Scientist: The target is a PaaI family thioesterase from a Chloroflexota bacterium: MGSRIVEVGPGTLVLAANMTLEDHSFPTGRGPIVHGGAIATLADEALASVAFTLAVEGETTTTSGLQVDYYRPAALGRLVARAVVRHRTRRLAYCHTTVEQDDGKVVAEGRATIAYVRA

The starting minibinder is: SLEGMSKPARRRQLLNANIQVELFKQKVEKAKSEEDKKELIAELERLLRANFKEFSDEQIQELVEQVKN

Predicted structure:
């Protein structure tokens, strides 16, 4: 997925992706919507990478779990994942993201537990 | 090397490297002296080499150059 960094800081990350009819759509009786798999991919990228904003020299990350809840159909076009590290212990980051449309509606949310390990 | 990685794994590593580049751009922008900027750029290079051992020297240098601009 061709995600772009919109904003980044320690424990924060905003990614955007353009969801196209050709690559990311799912047909419905009311027209195409963004495929749930594409939304999950954007969320996964944001969740895994927001933990990495806090990694130090010699650390990498591994995901132990991922959950995505879909709230409503998403229109094709730009989606934005806004991810944060909600809590960090020595070896773990607990991360959360929303996925939203340009109009500000949240179409999904995700969470992950990320472990820091030696690179 | 990056060539030995799957396409999704390679994409993930490039995203993570660019995240570090963006974080260091912010630090360099706020630095008060040229000495501090040079130290930050050196720190980024060490971090990239330690965390992304599969990246070539050319790839590391291209990422570091982004922080100088």

Colleague: All structures and binding changes here are computed predictions, not measurements.

Scientist: What happens with F52→N? That binder loop residue packs against the target's own F52.

Colleague: Predicted affinity is essentially unchanged, so the starting design remains the parent. The asparagine finds no lasting partner. Elsewhere, binder R46 gains a salt bridge to target E57 while some other contacts lapse, so gains and losses may cancel.

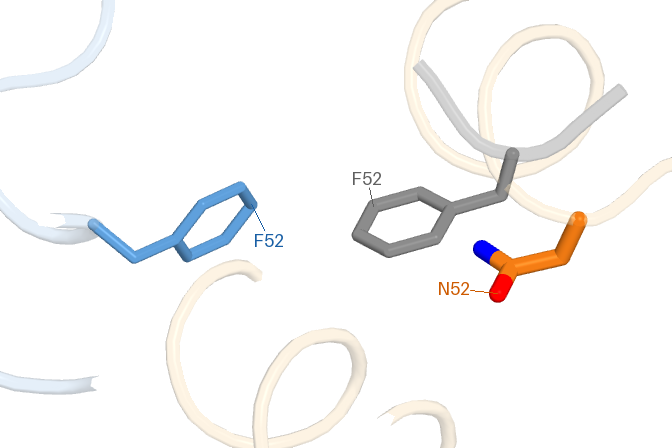
F52→N beside target F52, with the old side chain gray, the new one orange and target residues blue. The close-ups each come from a single predicted structure, whose polar contacts are dashed; the discussion ignores those that don't recur across predictions.

Scientist: Next is R11→Y + R46→N + N51→M. In the binder's first helix, R11 contacts target M1 and forms a salt bridge with E45. In its second, R46 grazes target E57, and N51 hydrogen-bonds to the backbone of V56, G58 and E59.

Colleague: The combination is computed to be unfavorable. Y11 retains only packing on M1, N46 has no stable contact, and M51 lies against target F52 and A55. Methionine's side chain cannot replace asparagine's hydrogen bonds, a plausible cost, though the lost salt bridge could matter too.

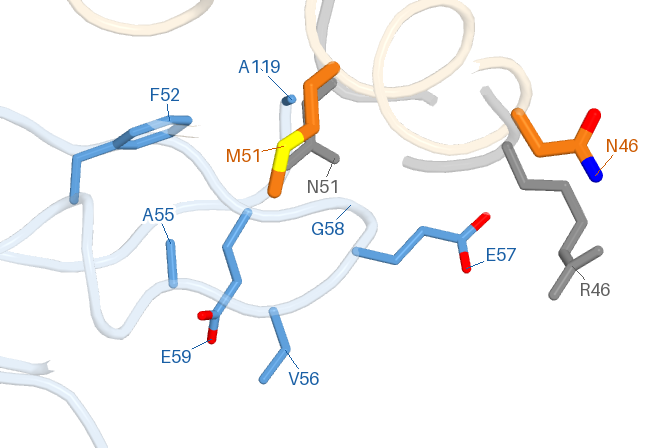
N51→M and R46→N near target F52 and A55 through E59.

Scientist: And Q20→K? The first-helix glutamine rests on target F52 and hydrogen-bonds to its backbone.

Colleague: Predicted affinity is higher, and this becomes the parent. Lysine keeps the packing and bonds to the backbone of target F52, T53 and A55. A target helix ends here, and its exposed carbonyl oxygens probably suit a positively charged hydrogen-bond donor.

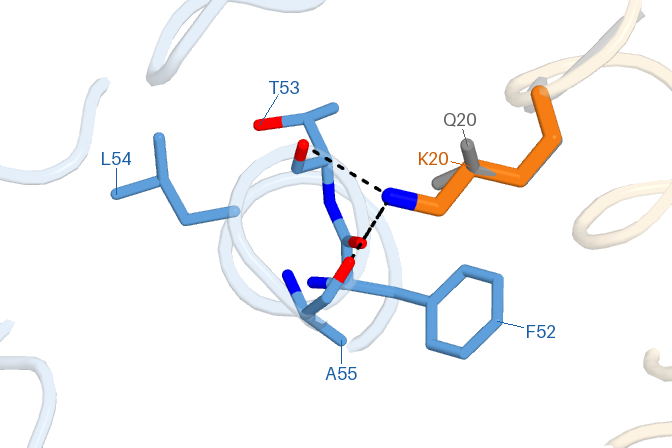
Q20→K with target F52, T53, L54 and A55.

Scientist: One turn along, binder L23 sits against target V8, G9 and T53. How does L23→Y fare?

Colleague: It is computed to be strongly unfavorable. Tyrosine leaves those partners for target P10, and binder E22 loses its contact with V8. The ring seems too bulky for the space leucine fills.

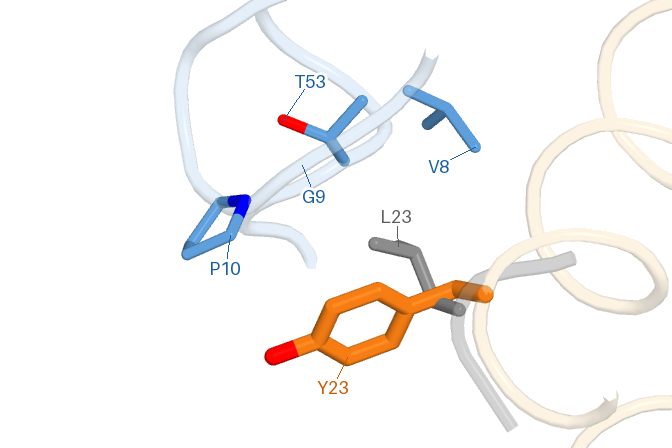
L23→Y among target V8, G9, P10 and T53.

Scientist: What about F52→V, at the binder loop position that touches target F52?

Colleague: Predicted affinity drops. Valine makes no persistent contact, but neither does asparagine, which comes at no apparent cost. The contacts alone don't explain the difference.

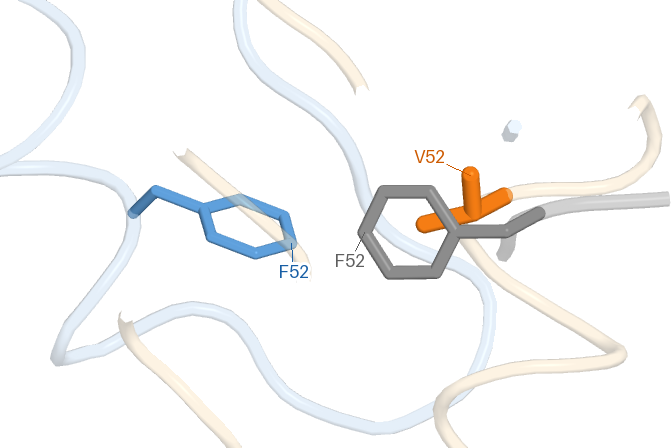
F52→V next to target F52.

Scientist: Take R11→E + K20→E + E22→S. In this parent R11 only brushes target M1, K20 bonds to the helix end, and E22 packs on target V8.

Colleague: Predicted affinity is much lower. E11 bonds to the backbone of M1 but brings a negative charge close to target E45. E20 still rests on target F52 but cannot donate to the carbonyls, and S22 hardly reaches I5 or V8. Both charge reversals look poorly matched, although their effects can't be separated from the serine's.

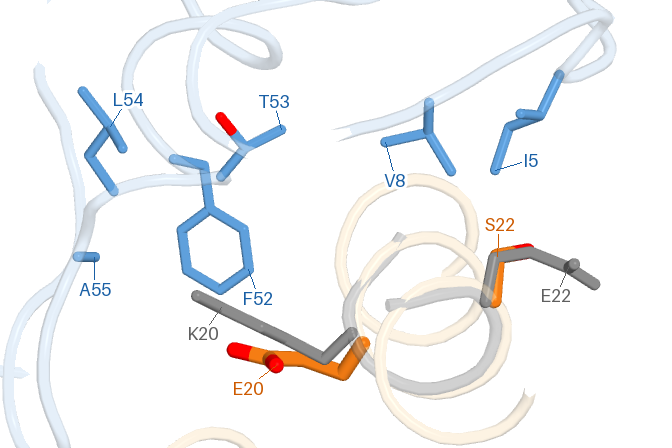
K20→E and E22→S with target I5, V8 and F52 through A55.

Scientist: Binder N51 now hydrogen-bonds to the backbone of target G58 and E59. What does N51→S do?

Colleague: That substitution is computed to be favorable and joins K20 in the parent. Serine keeps both backbone partners, and nearby binder K53 gains packing and a backbone hydrogen bond with target A119. The smaller polar side chain may let this end of the helix settle more comfortably.

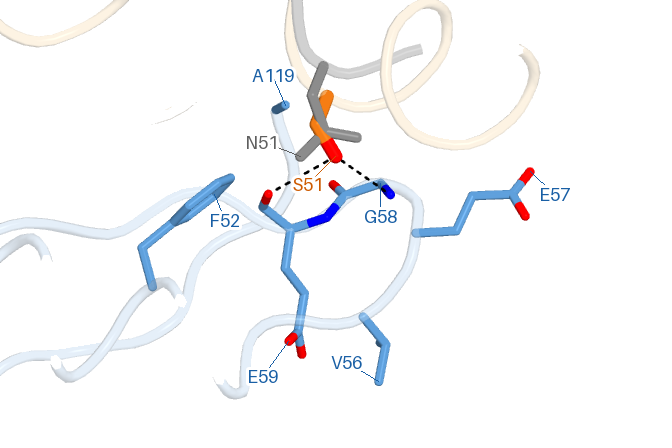
N51→S near target G58, E59 and A119.

Scientist: Then R11→S + L47→V + S51→Q? R11 lightly touches target M1, second-helix L47 skims E57, and S51 holds the backbone of G58 and E59.

Colleague: Together they lower predicted affinity. S11 just reaches target E45, and V47 packs on E57. Q51 keeps the bond to E59 but gives up G58 and leans on target F52, while binder K20 loses its bonds to F52 and T53. A longer residue at 51 may disturb the fit, but this round doesn't isolate it.

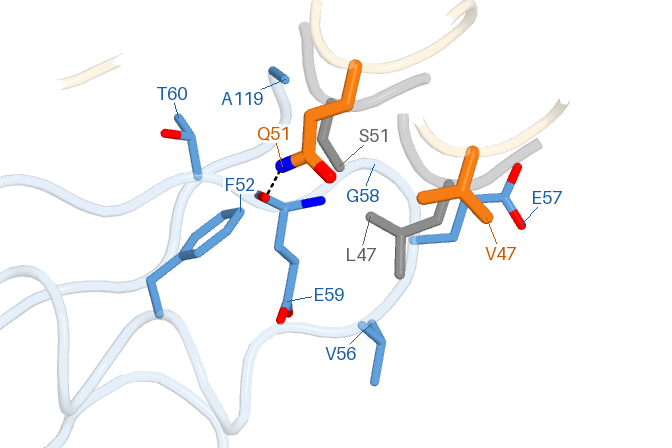
S51→Q and L47→V near target F52, E57, G58 and E59.

Scientist: How about K20→T + Q26→L + L47→R? K20 bonds to the target's helix end, first-helix Q26 bonds to the backbone of target V8, and L47 skims E57.

Colleague: The set is computed to be unfavorable. R47 packs on E57 and bonds to the backbone of target A55, but T20 scarcely touches F52 and L26 scarcely touches V8. Threonine is short and leucine nonpolar, and the hydrogen bonds they forfeit likely outweigh the arginine's gain.

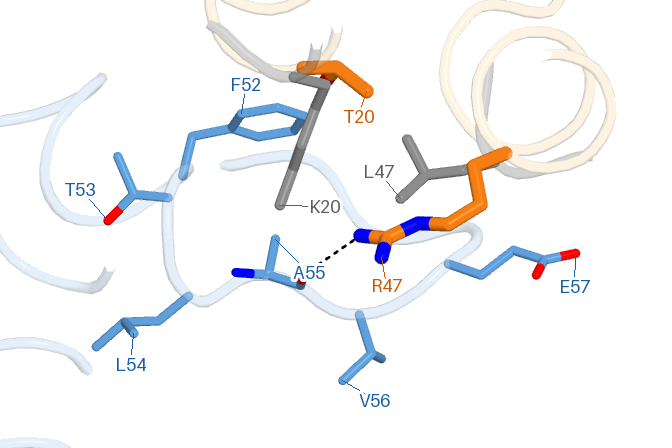
K20→T and L47→R along target F52 through E57.

Scientist: Consider E22→D + L47→M + F52→Y. The old residues pack on target V8, skim E57 and pack on target F52, respectively.

Colleague: Predicted affinity falls sharply. The shorter D22 barely reaches I5 and V8, while M47 packs on E57 and Y52 stays on target F52. Binder A50, S51 and K53 also lose contacts with target E57, G58 and A119. That suggests a shift around the binder's loop, with no single substitution clearly responsible.

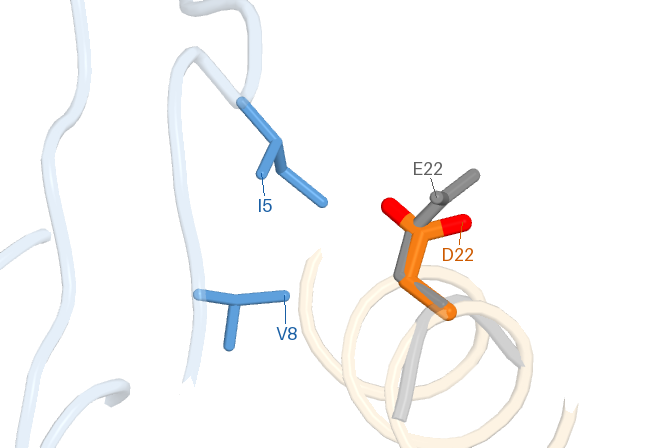
E22→D beside target I5 and V8.

Scientist: What of N16→H + Q26→E + L47→M? First-helix N16 hydrogen-bonds to target S49 and packs on F52, Q26 bonds to the V8 backbone, and L47 skims E57.

Colleague: This comes out with lower predicted affinity. H16 preserves asparagine's contacts and adds packing on S49, and M47 again meets E57. E26, however, loses its hold on the target. Glutamate lacks glutamine's amide donor, making it a reasonable suspect among the three.

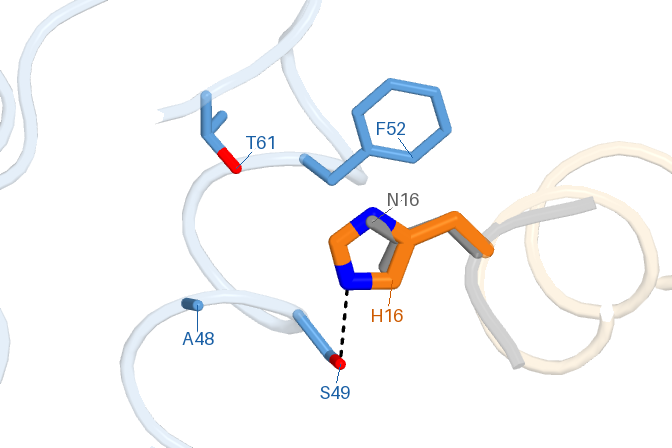
N16→H with target A48, S49, F52 and T61.

Scientist: In the binder's loop, K53 packs on target A119 and bonds to its backbone. What happens with K53→L?

Colleague: The prediction hardly moves, and the parent keeps its lysine. Leucine only grazes A119, so that contact appears to contribute little. It is therefore a doubtful explanation for the predicted gain from S51.

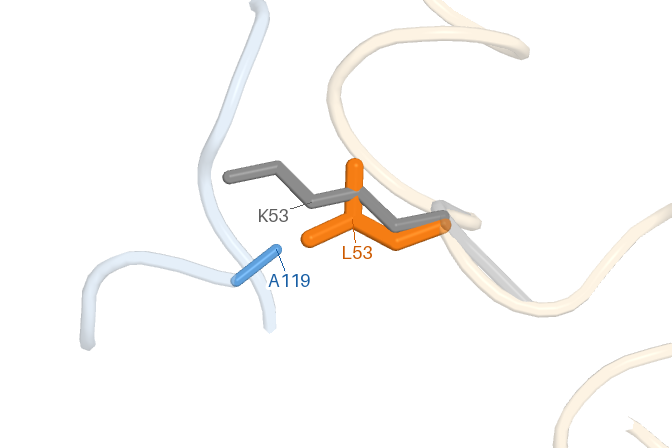
K53→L beside target A119.

Scientist: And R12→Y + K20→R + E22→Y? First-helix R12 forms a salt bridge with target D44, K20 bonds to the backbone of F52, T53 and A55, and E22 packs on V8.

Colleague: The change is computed to be unfavorable. Y12 gives up the salt bridge and just brushes target A48. R20 still packs on F52, but of its backbone partners only A55 remains. Y22 packs on target I5 and V8 and bonds to the V6 backbone, yet binder I19, L23 and Q26 lose contacts nearby. Its added bulk may displace those neighbors, on top of the losses at 12 and 20.

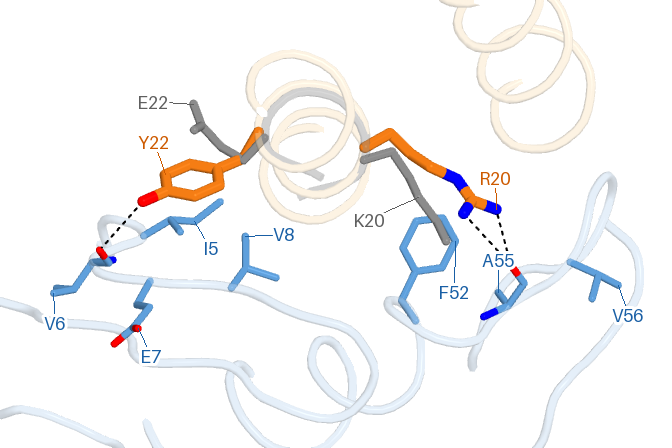
K20→R and E22→Y near target I5, V6, V8, F52 and A55.

Scientist: Binder L15, in the first helix, packs against the target's I5 and L15. What does L15→S give?

Colleague: Lower predicted affinity. Serine makes no sustained contact, and binder N16 loses its hydrogen bond to target S49. A small polar group probably leaves this hydrophobic patch poorly covered.

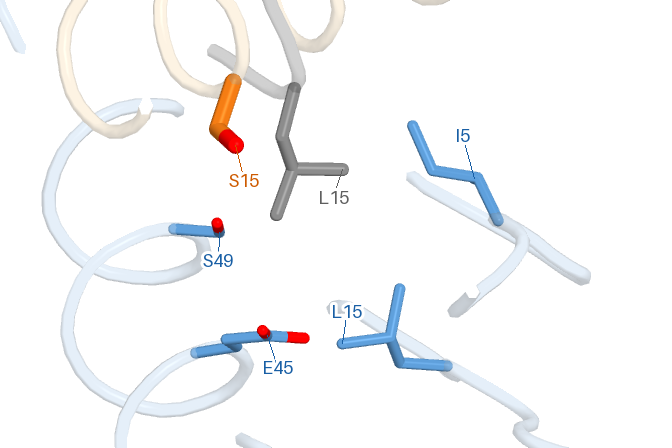
L15→S near target I5, L15, E45 and S49.

Scientist: What about L23→F, replacing the leucine against target V8, G9 and T53?

Colleague: Predicted affinity is far lower. Phenylalanine keeps those partners and adds P10, but binder I19 loses target I5, and K20 and S51 lose their bonds to T53 and E59. As with tyrosine, the ring seems too large, perhaps pushing the binder out of position. Touching more residues need not mean fitting better.

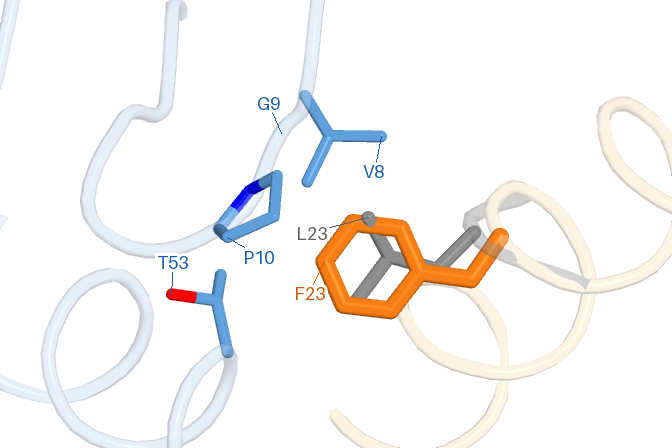
L23→F among target V8, G9, P10 and T53.

Scientist: First-helix Q13 makes only a glancing contact with target T60. How does Q13→A do?

Colleague: It is computed to be about neutral and isn't carried forward. Alanine has no regular partner, and binder K53 lets go of A119. Both contacts seem peripheral.

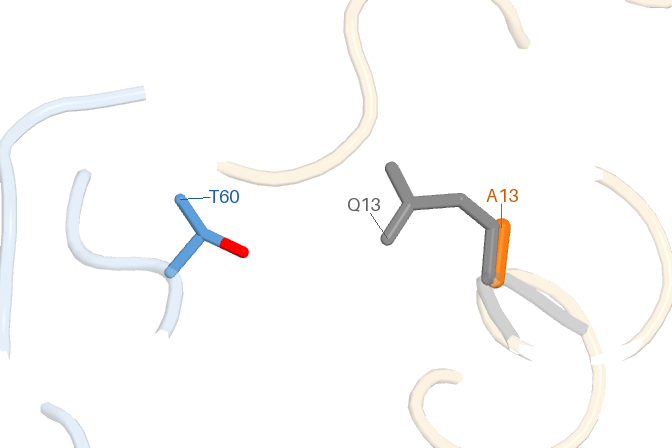
Q13→A near target T60.

Scientist: Now N16→W + L47→F + F52→L. N16 bonds to target S49 and packs on F52, L47 skims E57, and binder F52 packs on target F52.

Colleague: Predicted affinity rises, and all three enter the parent. W16 packs on target A48, S49 and F52, and its ring NH can maintain the hydrogen bond to S49. F47 spreads over target F52, A55, V56 and E57, while L52 stays against F52. Binder R12 also gains a salt bridge to target E45, and binder L15 packs there. Fuller burial of the target's F52 is a likely reason, but no substitution can take the credit alone.

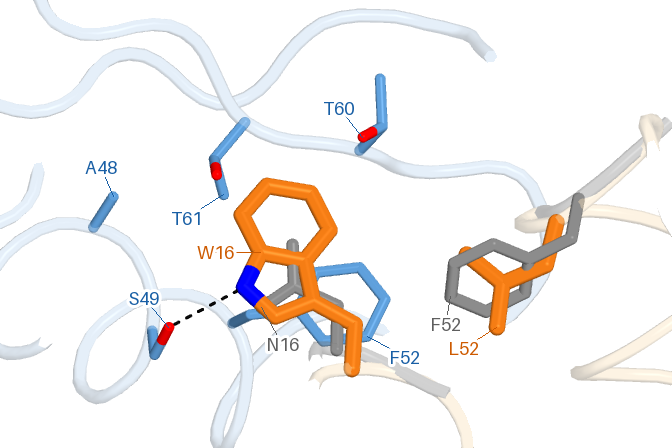
N16→W and F52→L around target A48, S49 and F52.

Scientist: Which design is best overall?

Colleague: That one, with N16→W + Q20→K + L47→F + N51→S + F52→L relative to the start. Its predicted affinity is much higher, and its interface is modelled with confidence. The sequence is: SLEGMSKPARRRQLLWANIKVELFKQKVEKAKSEEDKKELIAELERFLRASLKEFSDEQIQELVEQVKN

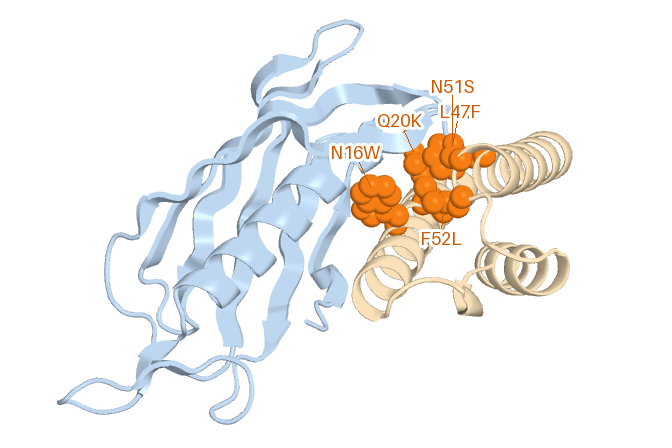
The final complex, with the target pale blue, the binder pale orange and side chains that differ from the start as orange spheres.

Scientist: So what does this target want from a binder?

Colleague: The predictions favor hydrophobic side chains sized to each site. Binder L15, I19 and L23 cover the patch formed by target I5, V8, L13, L15 and T53. Avoid shrinking 15 to serine, and especially avoid aromatic rings at 23. Large rings appear welcome around target F52, where W16 and F47 work alongside L52, though the evidence supports them only as a group. Valine at 52 is disfavored.

The modelled polar contacts rely largely on the target's backbone. They favor lysine at binder 20 for the helix end and a small serine at 51 for G58 and E59. Less certainly, because they change only in combinations, keep glutamine at 26 and glutamate at 22 against target V8, and arginine at 12 facing D44 and E45. Acidic side chains look best kept away from that acidic pair and from the exposed carbonyls. Binder positions 13 and 53 appear more forgiving.